# Nanobody variants against a bacterial methylated-DNA--protein-cysteine methyltransferase

Target sequence: MKNIKGISFLYNKEIGYLEIIEEKDGISEISFLGNIDIETRKNLYNIFNESPLTKKCSQQLEEYFNGKKKEFNIKLDIKGTEFQKQCWKTLTKVPYGETISYSDEAKMIGNDKAVRAVGSANGKNCIPIIIPCHRIISKDGKLGGYSGGEGGNKGIEIKKYLLELEKKFK

Starting nanobody (numbered sequentially, not by an antibody scheme): EVQLVESGGGLVQTGGSLRLSCTASGSKISDMVSGWYRQVPGTQYELVAGITDEGATRYEDSVKGRFTISRDNAKNTLYLQMNSLKPEDTGMYYCAGIAAPGKPESWGQGTQVTVSS

A model of the two together, with the target as the first chain:
Amino acid sequence: MKNIKGISFLYNKEIGYLEIIEEKDGISEISFLGNIDIETRKNLYNIFNESPLTKKCSQQLEEYFNGKKKEFNIKLDIKGTEFQKQCWKTLTKVPYGETISYSDEAKMIGNDKAVRAVGSANGKNCIPIIIPCHRIISKDGKLGGYSGGEGGNKGIEIKKYLLELEKKFK
Amino acid sequence: EVQLVESGGGLVQTGGSLRLSCTASGSKISDMVSGWYRQVPGTQYELVAGITDEGATRYEDSVKGRFTISRDNAKNTLYLQMNSLKPEDTGMYYCAGIAAPGKPESWGQGTQVTVSS
Repeated sequence: MKNIKGISFLYNKEIGYLEIIEEKDGISEISFLGNIDIETRKNLYNIFNESPLTKKCSQQLEEYFNGKKKEFNIKLDIKGTEFQKQCWKTLTKVPYGETISYSDEAKMIGNDKAVRAVGSANGKNCIPIIIPCHRIISKDGKLGGYSGGEGGNKGIEIKKYLLELEKKFK
Repeated sequence: EVQLVESGGGLVQTGGSLRLSCTASGSKISDMVSGWYRQVPGTQYELVAGITDEGATRYEDSVKGRFTISRDNAKNTLYLQMNSLKPEDTGMYYCAGIAAPGKPESWGQGTQVTVSS
């Protein structure tokens, strides 16, 4: 049973609604919901409200989308295998407006043969943007996929938007 | 894939009772935040009653004391007991829920409730 401490929503005209979840140790999930009926979703959650931390996260994300925030200062509740956490920690070292390849990430974690496993771990990232899996692209410069909790064709469009945003304000 | 299937609607006279059922598959009802929505003629969808995964309930003011939301986790089923029905309760009743944070809402196809005077 999930122990949710707070839920916030943030609207962005390019990508729709984001859902921001706090659990025991911090922000545990950011989800791309798209253009949903927000009042219906709030009603289904009923007793779950914003928390100080989800409000803070929402404010930092809004500043990020406006080009005014390049690094996040927010406590995270990261759940995963030790390998996944190693991959995600390495992602946070990729600077704003820069990209690296999947093989670069594998090399940075000390296992240059783990390129496919790194890609899989990045696809399971529950806290996109703050853990910047969008900054990892294929060696040939192709975007690849983006599956940070959403699915389908909208994922790669979100990745493209984030990369263009960061290039614009770098 | 989460599926929700409602049943138990029908025609009933003012003052009567109905029990709606919603059977879930693809997820445990005990893990969901869920509830009953209705669309009455001339209105938008409204939440009638909700229940959290932890069992906390809420009710729309006009049904408090008349309707009771509950669930049977062994049958994976959500219920709405509707007592003292009024013509204003006429509408299409939907079961809806969210199986986990970040997941899409799941909705049933609805069951008609008609309360005659």

Binding was never measured; all structures and outcomes here are computed predictions.

## CDR2 beside target Asn43 and Asn46

G50N added a side chain at binder Gly50, which had no steady target contact. The predicted interaction with the target was essentially unaffected, and the starting design remained the incumbent. Asn50 only grazed target Asn43, Leu44 and Asn46, apparently too lightly to matter.

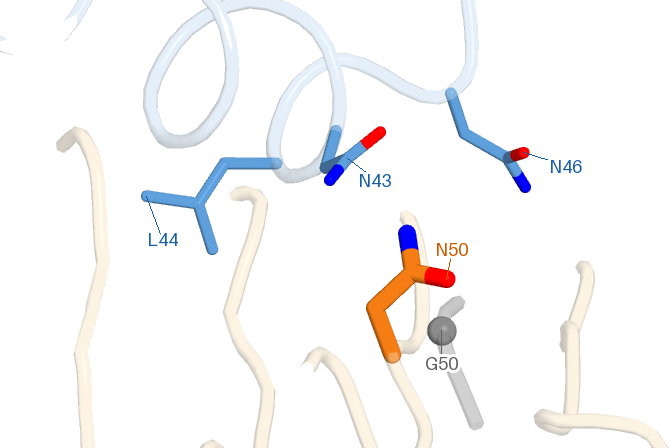
G50N near target Asn43, Leu44 and Asn46, with the old residue gray, the new one orange and the target blue. Throughout, dashed lines are the polar contacts of just the one model drawn; the text follows the consensus of the predictions, so the two can differ.

R58M replaced binder Arg58, which hydrogen-bonded to target Asn43 and Asn46 and packed against the latter. The edit greatly weakened predicted binding and was dropped. The model could not place this variant confidently, perhaps because methionine cannot supply arginine's hydrogen bonds.

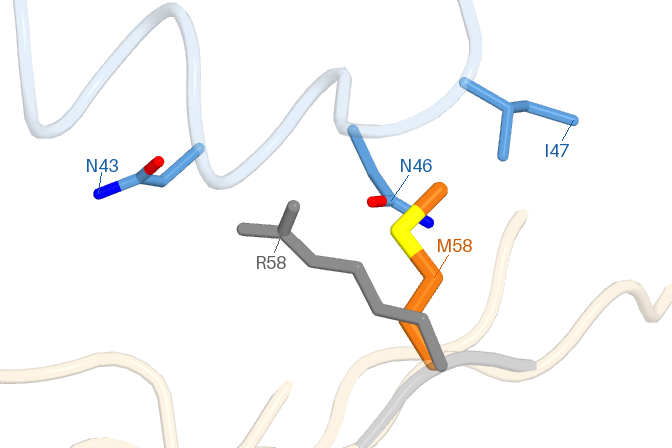
R58M overlaid on the incumbent's pose, with target Asn43, Asn46 and Ile47.

## The CDR3 tip and the target strands

P101N changed binder Pro101, which rested on target Ile21. By the model's estimate, it severely impaired binding, and it was set aside. No reliable pose emerged. Proline may both stiffen the loop and offer the isoleucine a nonpolar partner, which asparagine would not.

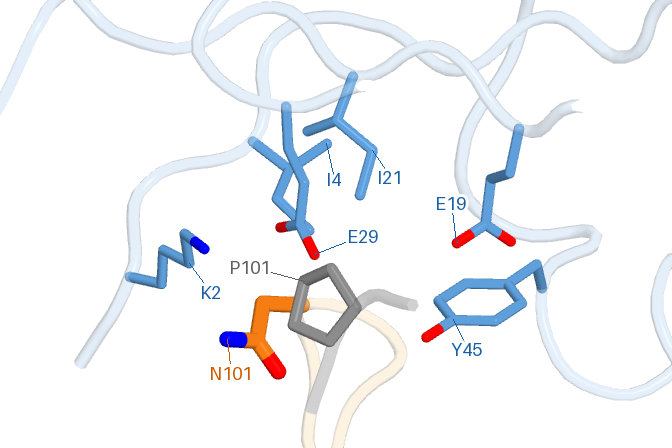
P101N with target Glu19, Ile21 and Tyr45.

E54Y+G102H altered binder Glu54, which brushed target Lys2, and Gly102, whose backbone hydrogen-bonded to target Glu19. The predicted interaction suffered badly, and neither edit was kept. With two changes and no dependable pose, the cause was unresolved, though histidine might have crowded the loop.

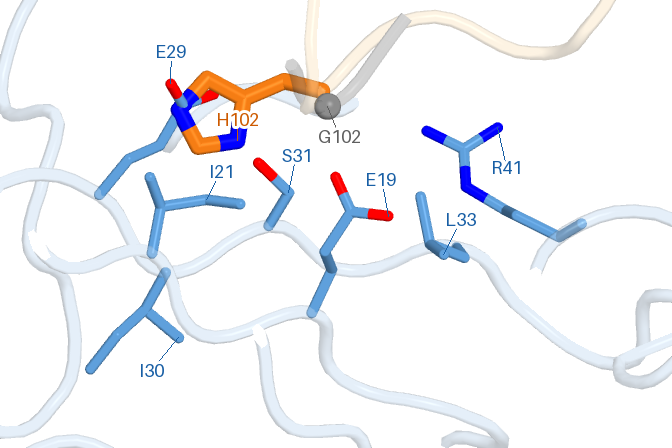
G102H overlaid on the incumbent's pose, with target Glu19, Ile21 and Glu29.

## The target helix and N terminus

D53E+I98L changed binder Asp53, which packed on target Met1, and Ile98, which lay against target Arg41, Leu44 and Tyr45. The pair weakened modelled binding and was discarded. Glu53 packed against target Met1 and Lys2 and hydrogen-bonded to their backbone. Leu98 reached Met1 but lost Leu44, while binder Val33 lost target Tyr45. Poorer helix packing may have outweighed the new bonds, although neither edit was isolated.

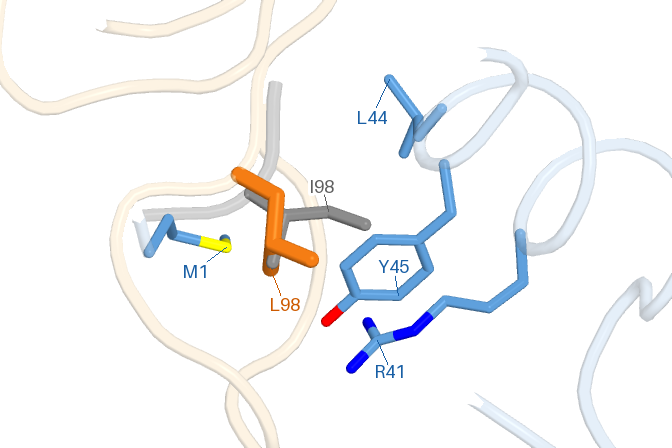
I98L with target Met1, Arg41, Leu44 and Tyr45.

I98P put proline in place of the same helix-facing isoleucine. It probably impaired binding heavily, according to the model, and was not retained. The variant had no trustworthy pose. Proline has less reach and lacks a backbone NH, so it could have disturbed both the packing and the shape of CDR3.

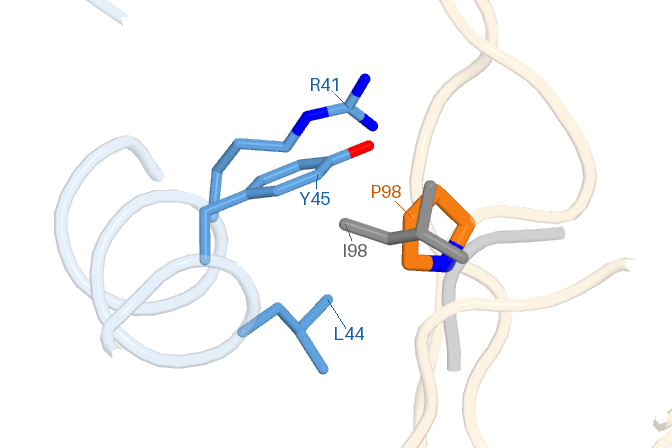
I98P with target Arg41, Leu44 and Tyr45.

R58M+E105V removed binder Arg58, the partner of target Asn43 and Asn46, along with Glu105, which packed on target Arg41 and Leu44. The computed interaction suffered, and the incumbent stood. Met58 touched Asn46 without hydrogen bonding, and Val105 lay against target Thr40 and Leu44. The loss was milder than with R58M alone, suggesting that valine partly compensated.

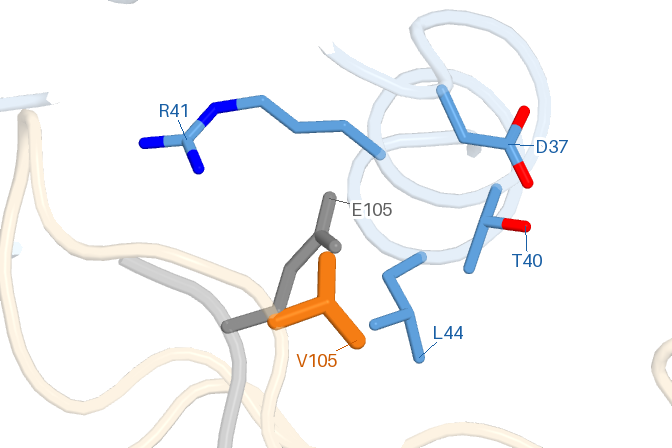
E105V with target Thr40, Arg41 and Leu44.

D53L made binder Asp53, the neighbor of target Met1, nonpolar. It left predicted binding about the same and was not adopted. Leu53 also packed on Met1, so this contact seemed to need no negative charge.

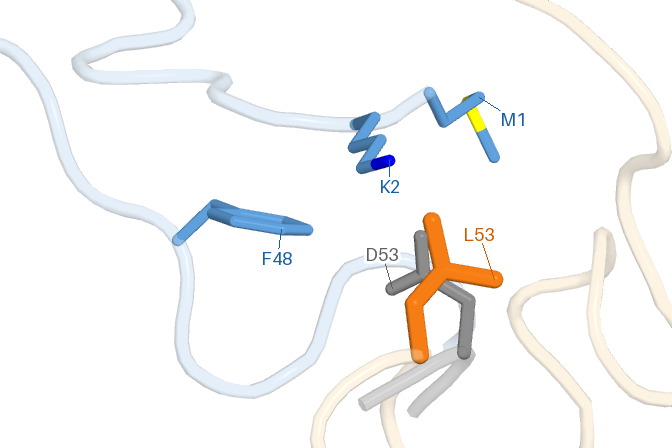
D53L with target Met1, Lys2 and Phe48.

D53Q+E105Q put amides at binder Asp53, beside target Met1, and Glu105, beside target Arg41 and Leu44. The model indicated that this probably impaired binding, so both edits were left out. Gln53 hydrogen-bonded to the backbone of Met1 and Lys2. Gln105 bonded to Arg41 and the backbone of target Asp37, but no longer touched Leu44. As with D53E+I98L, extra hydrogen bonds may have failed to repay lost nonpolar packing.

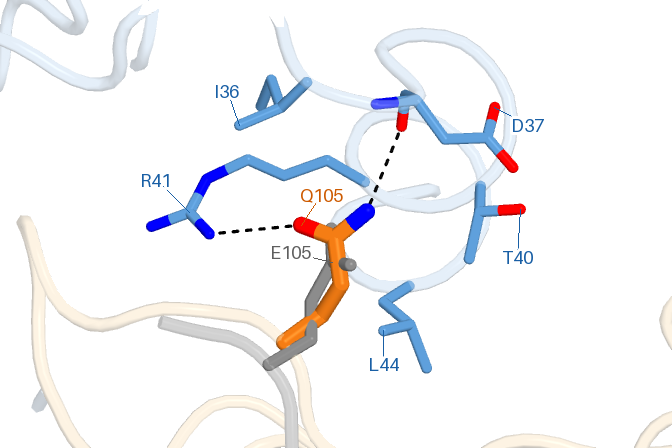
E105Q with target Asp37, Arg41 and Leu44.

## CDR3 beside target Glu19

G102L placed a branched side chain on binder Gly102, whose backbone bonded to target Glu19. The modelled interaction suffered severely, and glycine stayed. No convincing pose was found. This single edit suggested that the loop needed glycine's small size or its unusual backbone freedom.

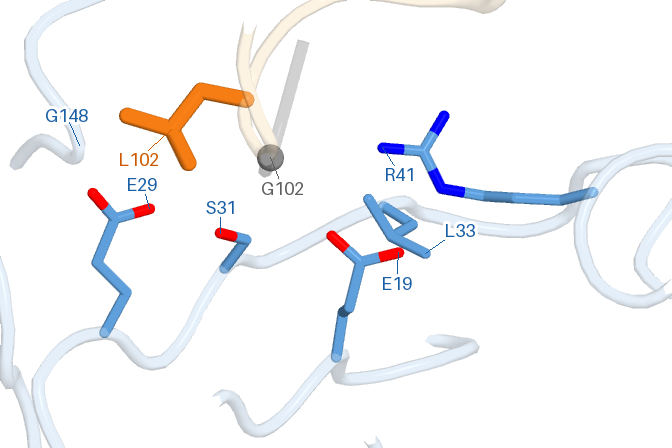
G102L overlaid on the incumbent's pose, with target Glu19, Glu29 and Ser31.

A56M+G102Q changed that glycine together with binder Ala56, which grazed target Ile47. The pair sharply weakened predicted binding and was dropped, again without a reliable pose. The effect of Met56 could not be separated, but aromatic, aliphatic and polar replacements of Gly102 had now all accompanied large losses.

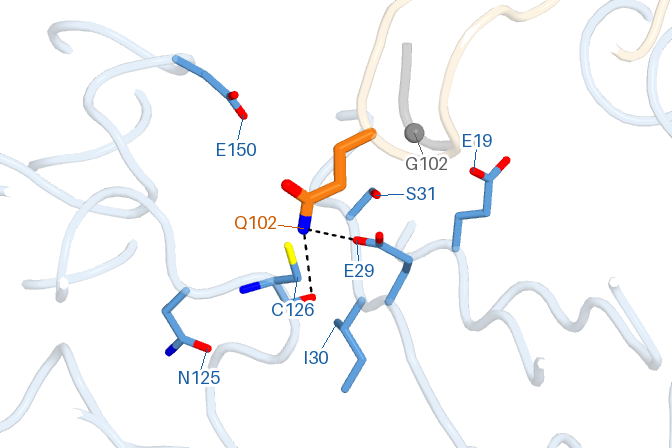
G102Q with target Glu19, Glu29 and Ser31.

## Around target Leu44

E105V, on its own, replaced the binder glutamate lying against target Arg41 and Leu44. It probably improved binding, as modelled, and the variant became the incumbent. Val105 packed on target Thr40 and Leu44. A compact nonpolar side chain likely suited their methyl groups better than a carboxylate did, even with an arginine nearby.

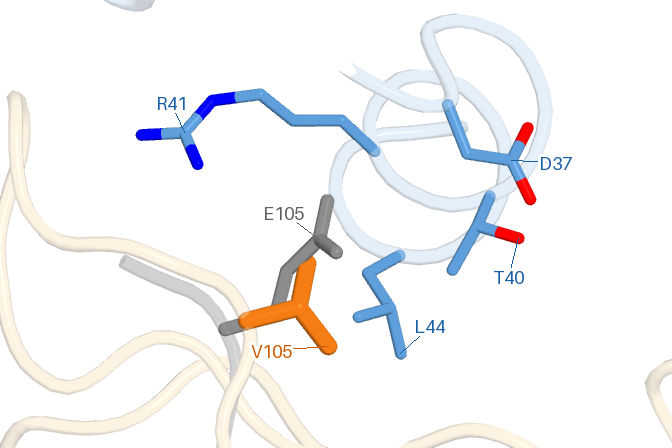
E105V with target Asp37, Thr40, Arg41 and Leu44.

G50N was then made alongside Val105, at a binder glycine that still lacked steady contacts. The predicted interaction benefited, and this variant took over as incumbent. Asn50 now hydrogen-bonded to target Asn46 and to the backbone of Asn43 and Leu44. Binder Leu47 gained contact with target Asn43, and binder Arg58 with target Ile47. Since G50N had been neutral earlier, Val105 may have shifted the pose enough to bring the amide within bonding distance.

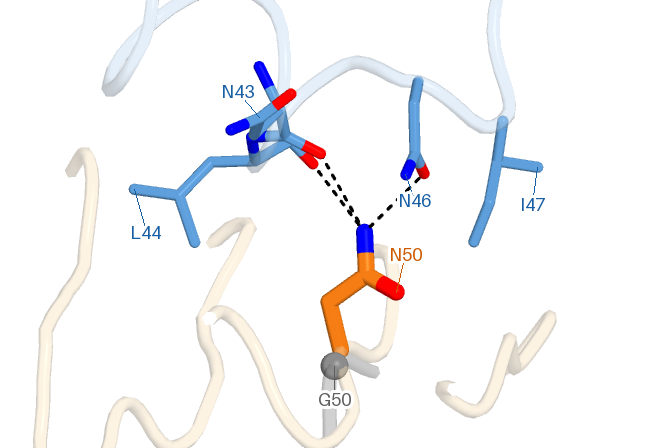
G50N with target Asn43, Leu44, Asn46 and Ile47.

## CDR2 beside target Ile47 and Phe48

T52L enlarged binder Thr52, which in the incumbent packed on target Ile47 and Phe48. It weakened computed binding and was not kept. Leu52 held Ile47 but lost Phe48, a loss apparently not offset by new contacts from binder Asp53 and Ile98 to target Met1.

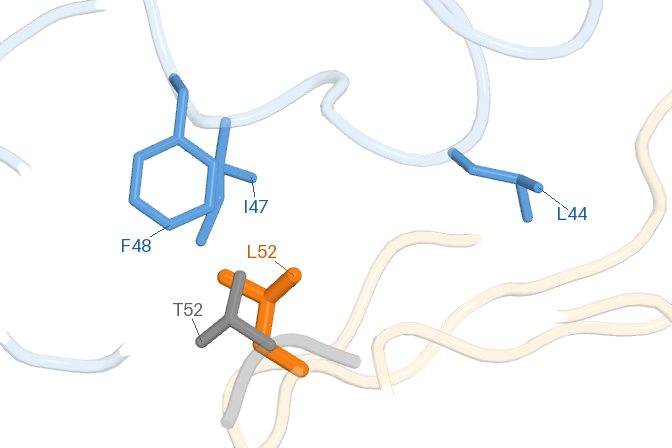
T52L with target Leu44, Ile47 and Phe48.

T52L+T57F combined the same edit, beside target Ile47 and Phe48, with one at binder Thr57, which only skimmed Ile47. The prediction was that the pair probably improved binding, and it became the incumbent. Leu52 now packed on target Met1, Ile47 and Phe48. Binder Ile98 gained Met1, while Val33 lost target Leu44. Phe57 turned the T52L loss into a gain, yet hardly touched Ile47, so its own contacts did not explain the result. It may have helped seat the leucine.

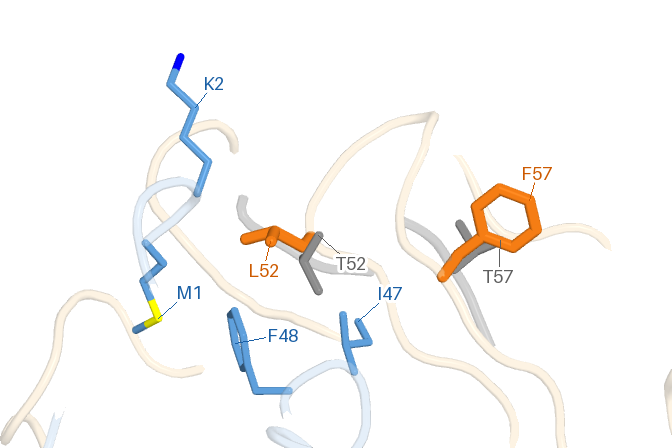
T52L+T57F with target Met1, Ile47 and Phe48.

R58K swapped binder Arg58, now packed on target Asn46 and bonded to its backbone, for another cation. The predicted interaction was largely unaffected, and arginine stayed. Lys58 preserved both contacts and also touched target Ile47. Unlike methionine, lysine can donate a hydrogen bond, which likely explained the tolerance.

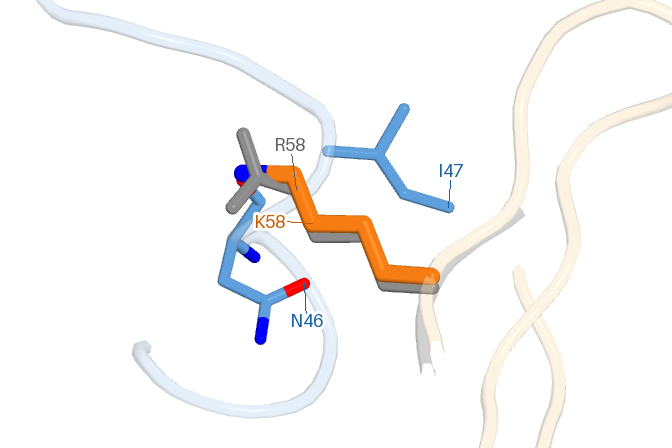
R58K with target Asn46 and Ile47.

## The whole interface

The best design carried G50N+T52L+T57F+E105V. It had a confidently modelled interface and was predicted to bind far better than the start.

Final sequence: EVQLVESGGGLVQTGGSLRLSCTASGSKISDMVSGWYRQVPGTQYELVANILDEGAFRYEDSVKGRFTISRDNAKNTLYLQMNSLKPEDTGMYYCAGIAAPGKPVSWGQGTQVTVSS

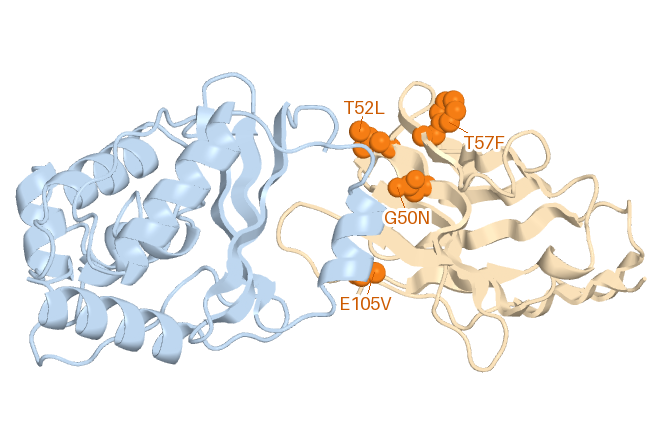
The final complex, with the target pale blue, the binder pale orange and the changed side chains as orange spheres.

The predictions favored nonpolar cover for the target helix from Thr40 to Tyr45, supplied by binder Ile98 and Val105 together with Val33, Tyr37, Leu47 and Trp107. Polar groups anchored this surface: binder Tyr37 bonded to the backbone of target Thr40, Asn50 reached the helix end, and arginine or lysine at binder position 58 bonded to target Asn46. Binder Leu52 suited target Met1, Ile47 and Phe48, but was favored only with Phe57.

In CDR3, the predictions favored keeping Pro101 against target Ile21 and Gly102 beside target Glu19, with the Lys103 backbone bonded to target Arg41. They argued against side chains at binder position 102, proline at 98, asparagine at 101 and methionine at 58. Variants that gained hydrogen bonds at the target's N terminus while losing packing on its Leu44 were also disfavored.